Interviewer: What is the target?

Designer: It is a DUF4224 domain-containing protein from Paraburkholderia. The site is largely helical, with adjoining loops, and the binder is a nanobody.

Interviewer: The target sequence is: MTYKLLSPEDLLSITGAKRYSLQAKWFEENFRIKVVCRADGSIVLTQEVFEALLAKRLGLAPKATTPSEVERPLLRSERLRRLEER

The starting nanobody is: EVQLLESGGGLVQPGGSLRLSCAASGFTFSSYYMSWVRQAPGKGPEWVSGIRDDSGDTYYARSVKGRFTISRDNSKNTLYLQMNSLRAEDTAVYYCARFPSGGLSSPGPNSRAYRGQGTLVTVSS

This is the structural model for those sequences.
């Protein structure tokens, strides 16, 4: 199965913000992560990763675990944000 | 103390409707972006819908757009979710959630994310 990326519409809806820098700030403030961004500043984030972030932040059970998922880190690779977009 | 209390869940047949409510207290409700998040057994939590602080813009996950309607009554500190055309896939515990604003508002020292205890919606024939 391939990962499903959150669309621009999904990100606007989740964060309530149109500006990419504000969307990224929303994730940093809520989940203490630095999101990966495309050259235009748009966020690269999968629905599965976002759901894992929600589970951790809200104290909800993560997606049902299999032995291969029990110890997987919730963090994905973090990239330096492109600061010129702020 | 921040409290969010969900209600209105129950058992309903496919195609049916339910209206969920969330009573909020302990914070300035009208200043927060409020959301509904749901979690089905064995699945990760899914963001469902959100509404901007002054009953402004509303937002929906693609899976519920056109069937669910989020609203708020700031005079009653209450968030609502009207759910129509319910499907078995909508079976989940539904949580009222408050998230810190990403620049939409600056709600002060009560900016932490919170959720209630949830209300169970079961869609089954």
């Amino acid at each position: 199965m391939t990962y499903k990326l959150l669309s621009p519409e999904d990100l606007l809806s989740i964060t309530g913000a149109k500006r990419y820098s504000l969307q990224a700030k929303w994730f940093e403030e809520n989940f203490r992560i630095k999101v990966v961004c495309r050259a235009d500043g748009s966020i690269v984030l999968t629905q599965e990763v976002f759901e894992a972030l929600l589970a951790k932040r809200l104290g909800l059970a993560p997606k049902a675990t299999t032995p291969s998922e029990v110890e997987r880190p919730l963090l994905r690779s973090e990239r330096l944000r492109r600061l010129e977009e702020r | 103390e921040v409290q969010l209390l969900e209600s209105g869940g129950g058992l309903v047949q496919p195609g049916g409707s339910l209206r969920l409510s969330c009573a909020a207290s302990g914070f300035t409700f009208s200043s927060y972006y409020m959301s509904w998040v749901r979690q089905a057994p064995g699945k990760g939590p899914e963001w469902v819908s959100g509404i901007r602080d002054d009953s402004g813009d509303t937002y929906y996950a693609r899976s519920v757009k056109g069937r669910f309607t989020i609203s708020r009554d700031n005079s009653k500190n209450t968030l609502y979710l009207q759910m129509n055309s319910l499907r078995a896939e909508d079976t989940a515990v539904y949580y009222c959630a408050r998230f810190p604003s990403g620049g939409l508002s600056s709600p002060g020292p009560n900016s932490r994310a919170y959720r209630g205890q949830g209300t169970l919606v079961t869609v089954s024939s």

How should we read the comparisons?

Designer: The structures and the direction of every binding change are computed, with no measurement to confirm them. Each round is compared with the reference, the best design so far. Numbering runs sequentially along each chain, without an antibody scheme.

Interviewer: What does Phe99→Asn + Leu104→Gln do in CDR3?

Designer: It is predicted to be deleterious, so the start remains the reference. Phe99 rests against the target's Trp26, Leu54 and Leu58, whereas the small, polar Asn only grazes Trp26. Neither residue at 104 holds a contact, so lost hydrophobic packing at 99 is the likelier cause.

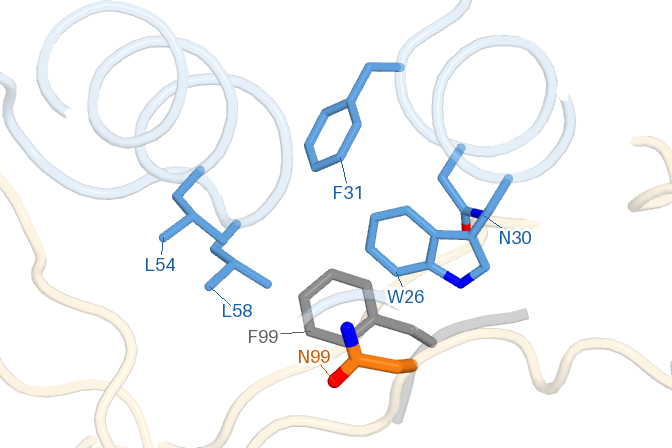
Phe99→Asn, with the old side chain gray, the new one orange, and target residues including Trp26, Leu54 and Leu58 blue. Throughout, dashed lines are the polar contacts of just the one model drawn; the description keeps to bonds found in a majority of the models.

Interviewer: And Pro100→Trp + Gly102→Val, in the same loop?

Designer: The prediction is strongly deleterious. Pro100's backbone hydrogen-bonds to target Asn30, and Gly102 brushes target Trp26 and Glu29. The variant cannot be placed reliably. Added bulk may disrupt the loop, though either mutation could be responsible.

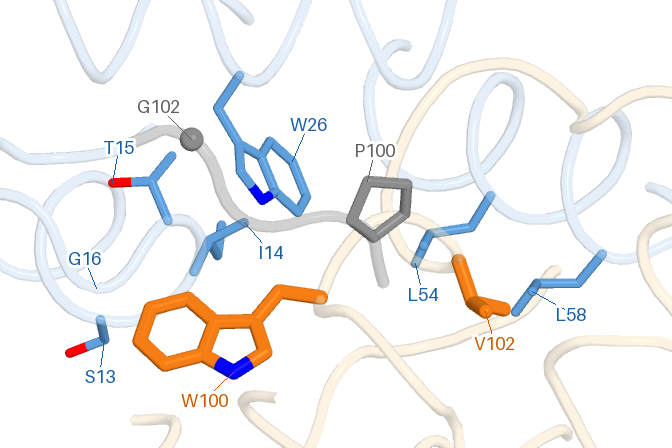
Pro100→Trp + Gly102→Val on the reference pose, near target Ile14, Trp26 and Leu54.

Interviewer: What about Gly102→Ala + Ala113→Pro, also in CDR3?

Designer: This pair is predicted to be beneficial and becomes the reference. Ala102 adds a methyl group and settles against target Trp26, while Pro113 keeps the contact with target Arg57 and adds Asn30. Elsewhere, Tyr33 gains target Thr15, while Val37 loses target Leu58 and Phe99 loses Leu54. Both mutations could stiffen the loop, but their contributions cannot be separated.

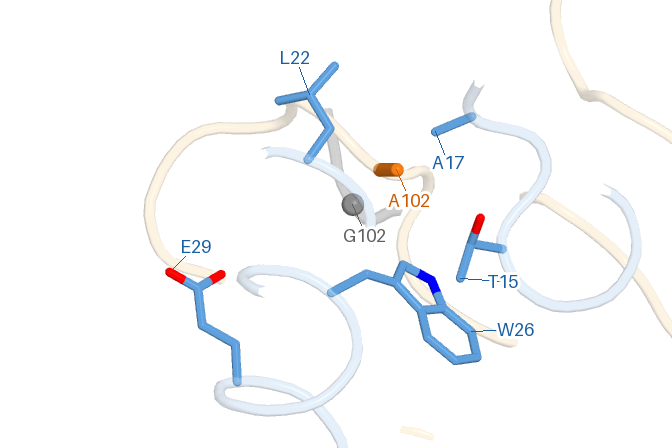
Gly102→Ala beside target Trp26 and Glu29.

Interviewer: How does Tyr33→Arg + Tyr114→Thr fare?

Designer: It is predicted to be neutral and is not kept. In CDR1, Tyr33 hydrogen-bonds to the backbone of target Ser13 and lies against Ile14, Thr15 and Gly16. Arg bonds to the backbone from Ser13 through Thr15 but packs less, perhaps an even trade. CDR3 position 114 only skims target Leu58 either way.

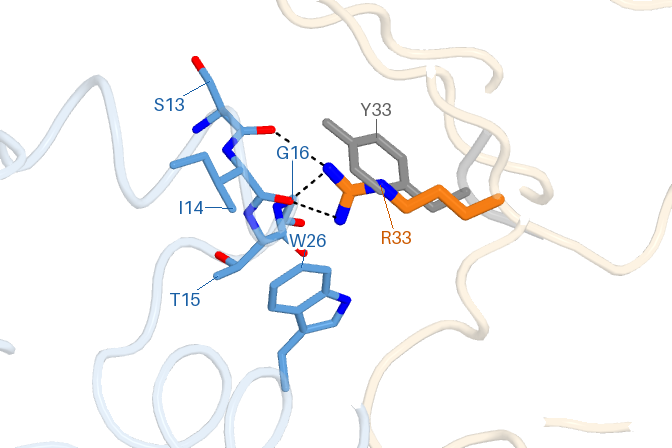
Tyr33→Arg alongside target Ser13 through Gly16 and Trp26.

Interviewer: What happens with Pro100→Arg + Ala102→Gly?

Designer: The predicted effect is beneficial, and both are carried forward. Pro100 had a backbone hydrogen bond to target Trp26 and leaned on Asn30. Arg100 makes backbone bonds to both and a salt bridge to target Glu29. Position 102 gives up its Trp26 contact and Pro113 loses its packing, while Tyr33 gains target Trp26, and Val37 and Ala97 gain target Leu58. Charge pairing plausibly helps, though this round does not isolate it.

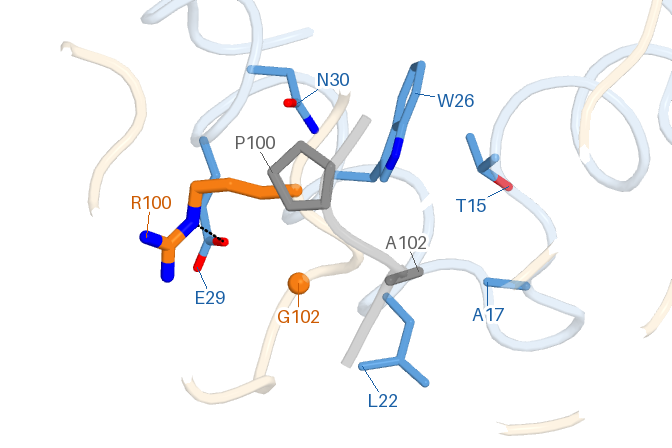
Pro100→Arg + Ala102→Gly with target Trp26, Glu29 and Asn30.

Interviewer: And Gly108→Ser?

Designer: Neutral, by prediction, so the reference stands. Neither residue at this CDR3 position keeps hold of the target.

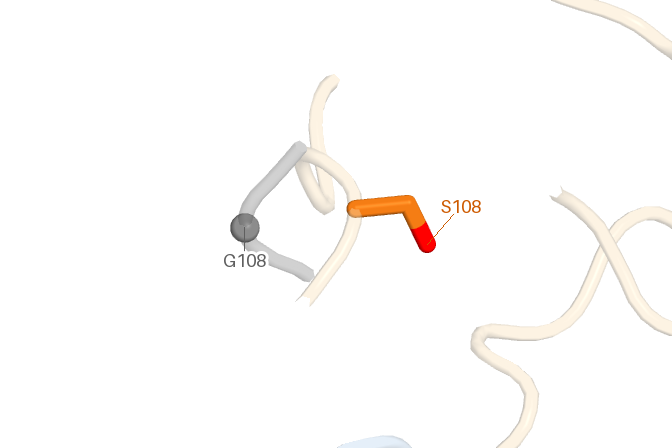
Gly108→Ser, with the old binder laid onto the new pose and no target residue nearby.

Interviewer: What of Ser101→Gly + Asn110→Gly?

Designer: That CDR3 pair is also predicted to be neutral and is set aside. Position 101 loses only a faint touch on target Trp26, and 110 has no lasting contact either way. Framework Arg62 gains a hydrogen bond to target Ser7, without evident benefit.

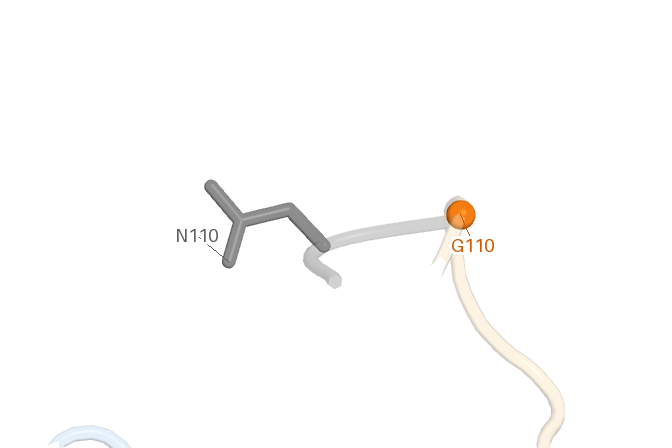
Asn110→Gly, with the old binder laid onto the new pose and no target residue close by.

Interviewer: What does Ser101→Val do?

Designer: It is predicted to be beneficial, giving a new reference. Ser grazed target Trp26, and Val only grazes Thr15 and Trp26, so direct contact explains little. However, Gly103 gains a backbone hydrogen bond to target Glu29, and Pro113 regains target Asn30 and Arg57. Val37 and Ala97 lose target Leu58, and Arg98 loses a backbone bond to target Arg57. The branched side chain may favor a different loop shape.

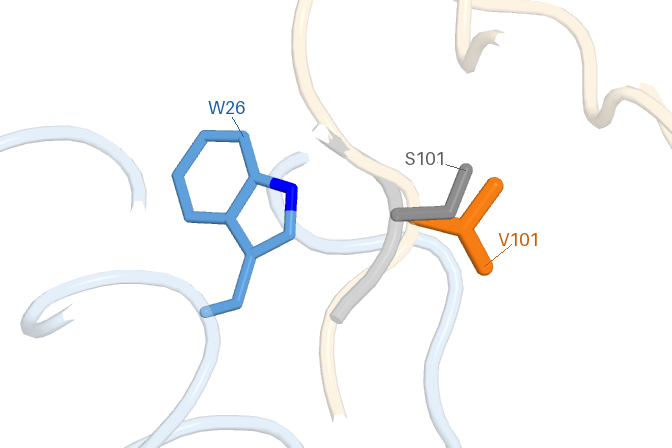
Ser101→Val near target Trp26.

Interviewer: How about Tyr33→Leu?

Designer: The prediction is neutral, and Tyr stays. Leu keeps the packing on target Trp26 but drops that on Ile14 and Thr15, along with hydrogen bonds to the Ser13 and Ile14 backbone. The contacts do not explain why this costs so little.

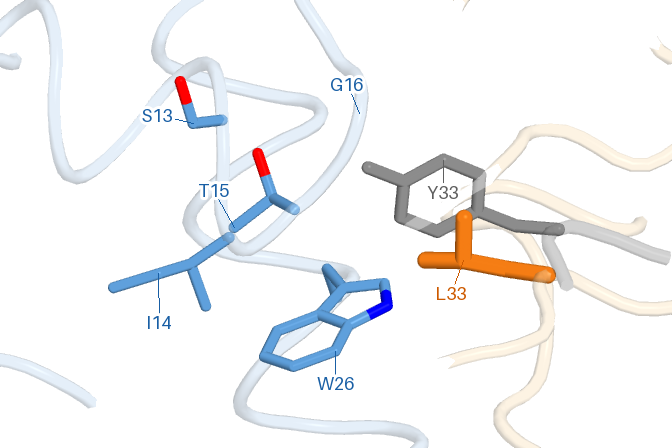
Tyr33→Leu with target Ser13, Ile14, Thr15 and Trp26.

Interviewer: And Arg100→Ile?

Designer: That is predicted to be strongly deleterious. In the reference, Arg100 lies along target Glu29 and makes backbone hydrogen bonds to Trp26 and Asn30. With Ile, no dependable complex emerges. Proline worked here earlier, so lost charge is probably only part of it; branching near the backbone may also fit poorly.

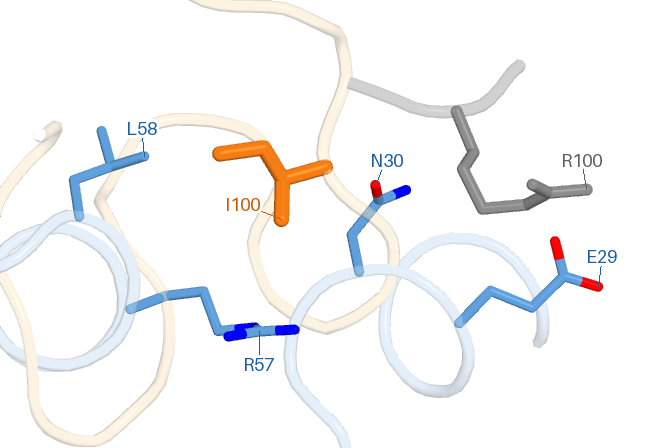
Arg100→Ile on the reference pose, beside target Glu29 and Asn30.

Interviewer: What about Tyr59→Thr, in CDR2?

Designer: A strongly deleterious effect is predicted. Tyr59 covers target Leu12, Ser13 and Gly16, and the variant's placement is uncertain. Thr is presumably too short to replace that broad ring.

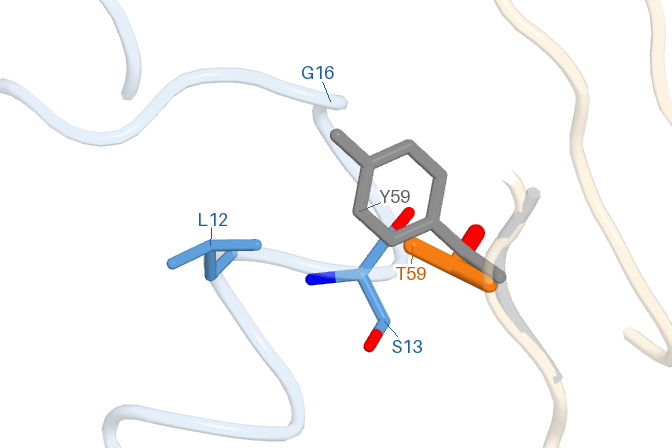
Tyr59→Thr on the reference pose, with target Leu12, Ser13 and Gly16.

Interviewer: How does Leu104→Arg compare?

Designer: It is predicted to be neutral, so Leu remains. Leu104 hydrogen-bonds through its backbone to target Glu29, which Arg merely brushes. An opposite charge nearby does not guarantee a salt bridge.

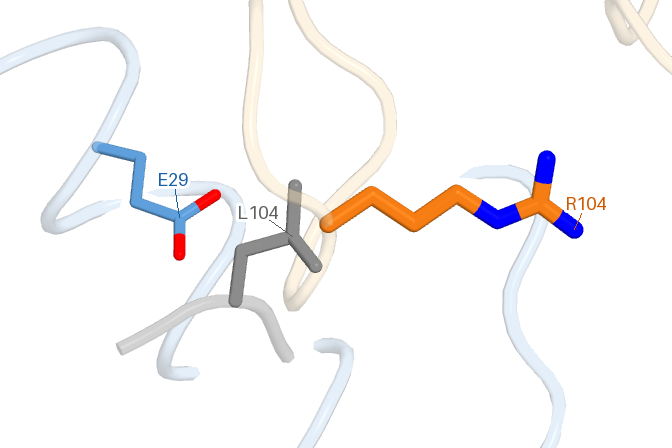
Leu104→Arg near target Glu29.

Interviewer: And Val101→Ile?

Designer: This too comes out neutral in the prediction, and Val is retained. Light touches on target Thr15 and Trp26 become light touches on Trp26 and Glu29. Both side chains branch near the backbone, consistent with a role in loop shape.

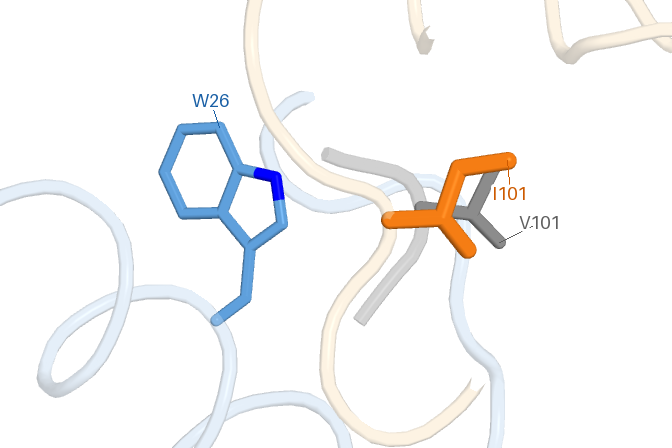
Val101→Ile beside target Trp26.

Interviewer: What follows from Tyr59→His + Phe99→Asn?

Designer: The pair is predicted to be strongly deleterious. Tyr59 sits on target Leu12, Ser13 and Gly16, and Phe99 now nestles among target Trp26, Asn30, Phe31 and Leu54. With smaller, more polar residues at both, no trustworthy pose remains, and either could contribute.

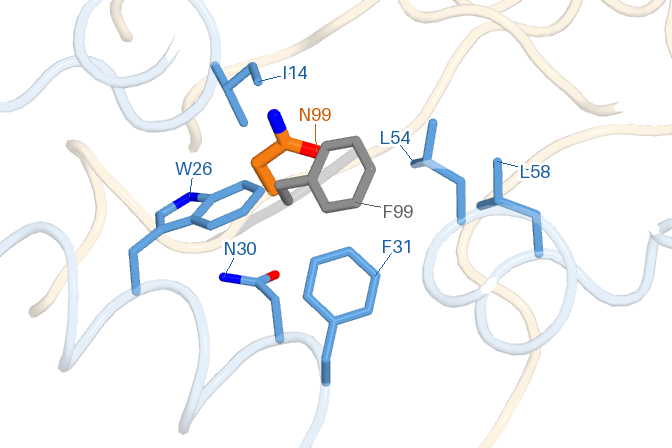
Phe99→Asn among target Trp26, Asn30, Phe31 and Leu54.

Interviewer: What about Ala97→Ser + Phe99→Glu, in CDR3?

Designer: Again the prediction is strongly deleterious, with no convincing placement. Ala97 hardly reaches target Leu58, so a charge in Phe99's largely hydrophobic pocket is the likelier problem, though it is not isolated.

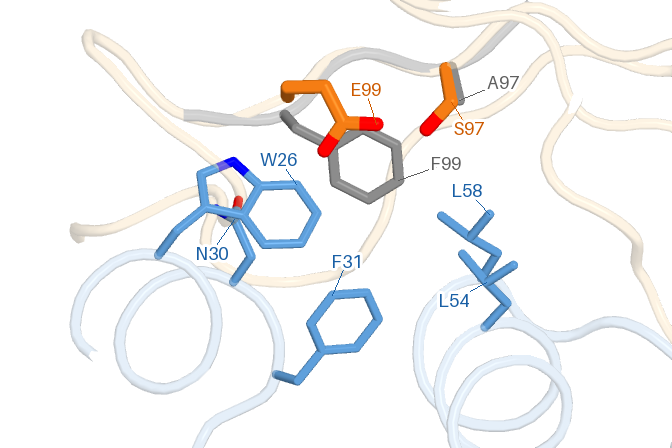
Ala97→Ser + Phe99→Glu on the reference pose, near target Trp26, Phe31 and Leu58.

Interviewer: And Tyr33→Trp + Gly103→Phe?

Designer: These are predicted to be strongly deleterious together. Tyr33 engages target Ser13 through Thr15 and Trp26, and Gly103's backbone bonds to target Glu29. The variant has no reliable pose. Trp may crowd its site, or the loop may need glycine's flexibility.

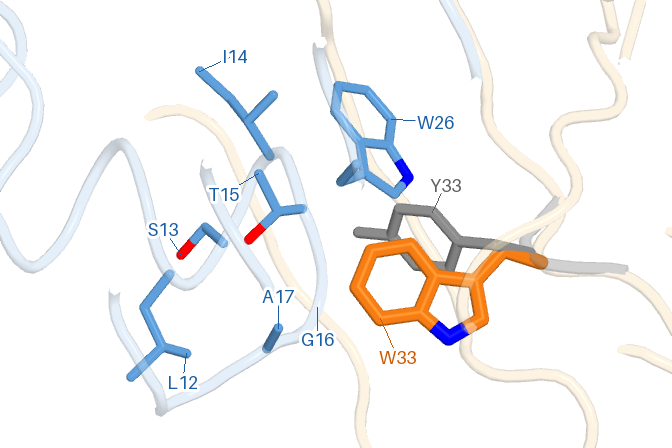
Tyr33→Trp on the reference pose, by target Ser13, Ile14, Thr15 and Trp26.

Interviewer: What does Phe99→Thr do?

Designer: Even alone, it is predicted to be strongly deleterious, and the reference holds. Without the ring against target Trp26, Asn30, Phe31 and Leu54, the binder cannot be positioned with confidence. Alongside the Asn and Glu variants, this suggests the pocket needs a large hydrophobic side chain.

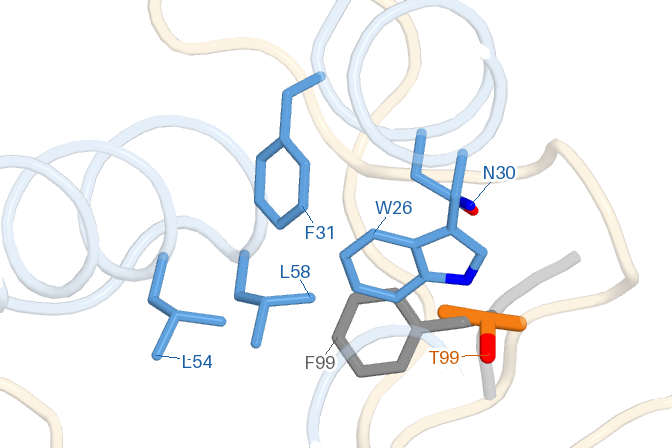
Phe99→Thr on the reference pose, with target Trp26, Asn30, Phe31 and Leu54.

Interviewer: Which design ranks highest overall?

Designer: The one carrying Pro100→Arg + Ser101→Val + Ala113→Pro. Its predicted binding is far better than the start's, and its interface is modelled confidently.

Its sequence is: EVQLLESGGGLVQPGGSLRLSCAASGFTFSSYYMSWVRQAPGKGPEWVSGIRDDSGDTYYARSVKGRFTISRDNSKNTLYLQMNSLRAEDTAVYYCARFRVGGLSSPGPNSRPYRGQGTLVTVSS

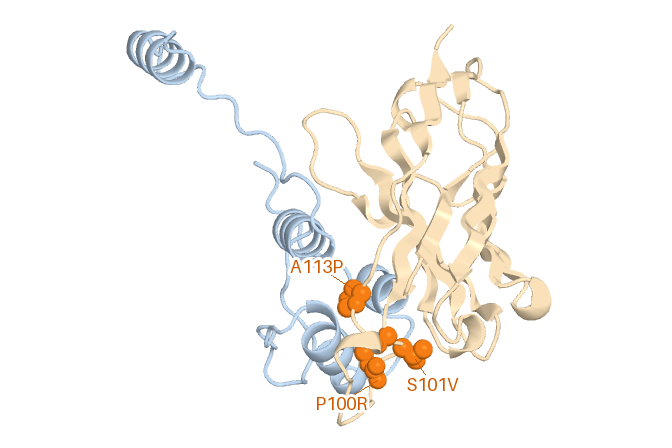
The final complex, with the target pale blue, the binder pale orange and side chains differing from the start as orange spheres.

Interviewer: So what does this target want from a binder?

Designer: The predictions favor two aromatic anchors: Phe99 among target Trp26, Phe31 and Leu54, and Tyr59 over target Leu12, Ser13 and Gly16. In CDR3 they favor Arg100 beside target Glu29, Val or Ile at 101, and possibly Pro113, which was never changed alone.

The framework also contributes in the model, though these positions were not varied: Pro45, Trp47, Tyr95 and Arg115 cover hydrophobic target surface, while Arg62 and Lys65 pair with target Asp10 and Glu9.

Binder position 33 tolerates Leu or Arg, and 104, 108, 110 and 114 show some latitude. The predictions argue against small or polar replacements at 59 and 99, Ile at 100, and paired increases in bulk at 100 and 102 or at 33 and 103.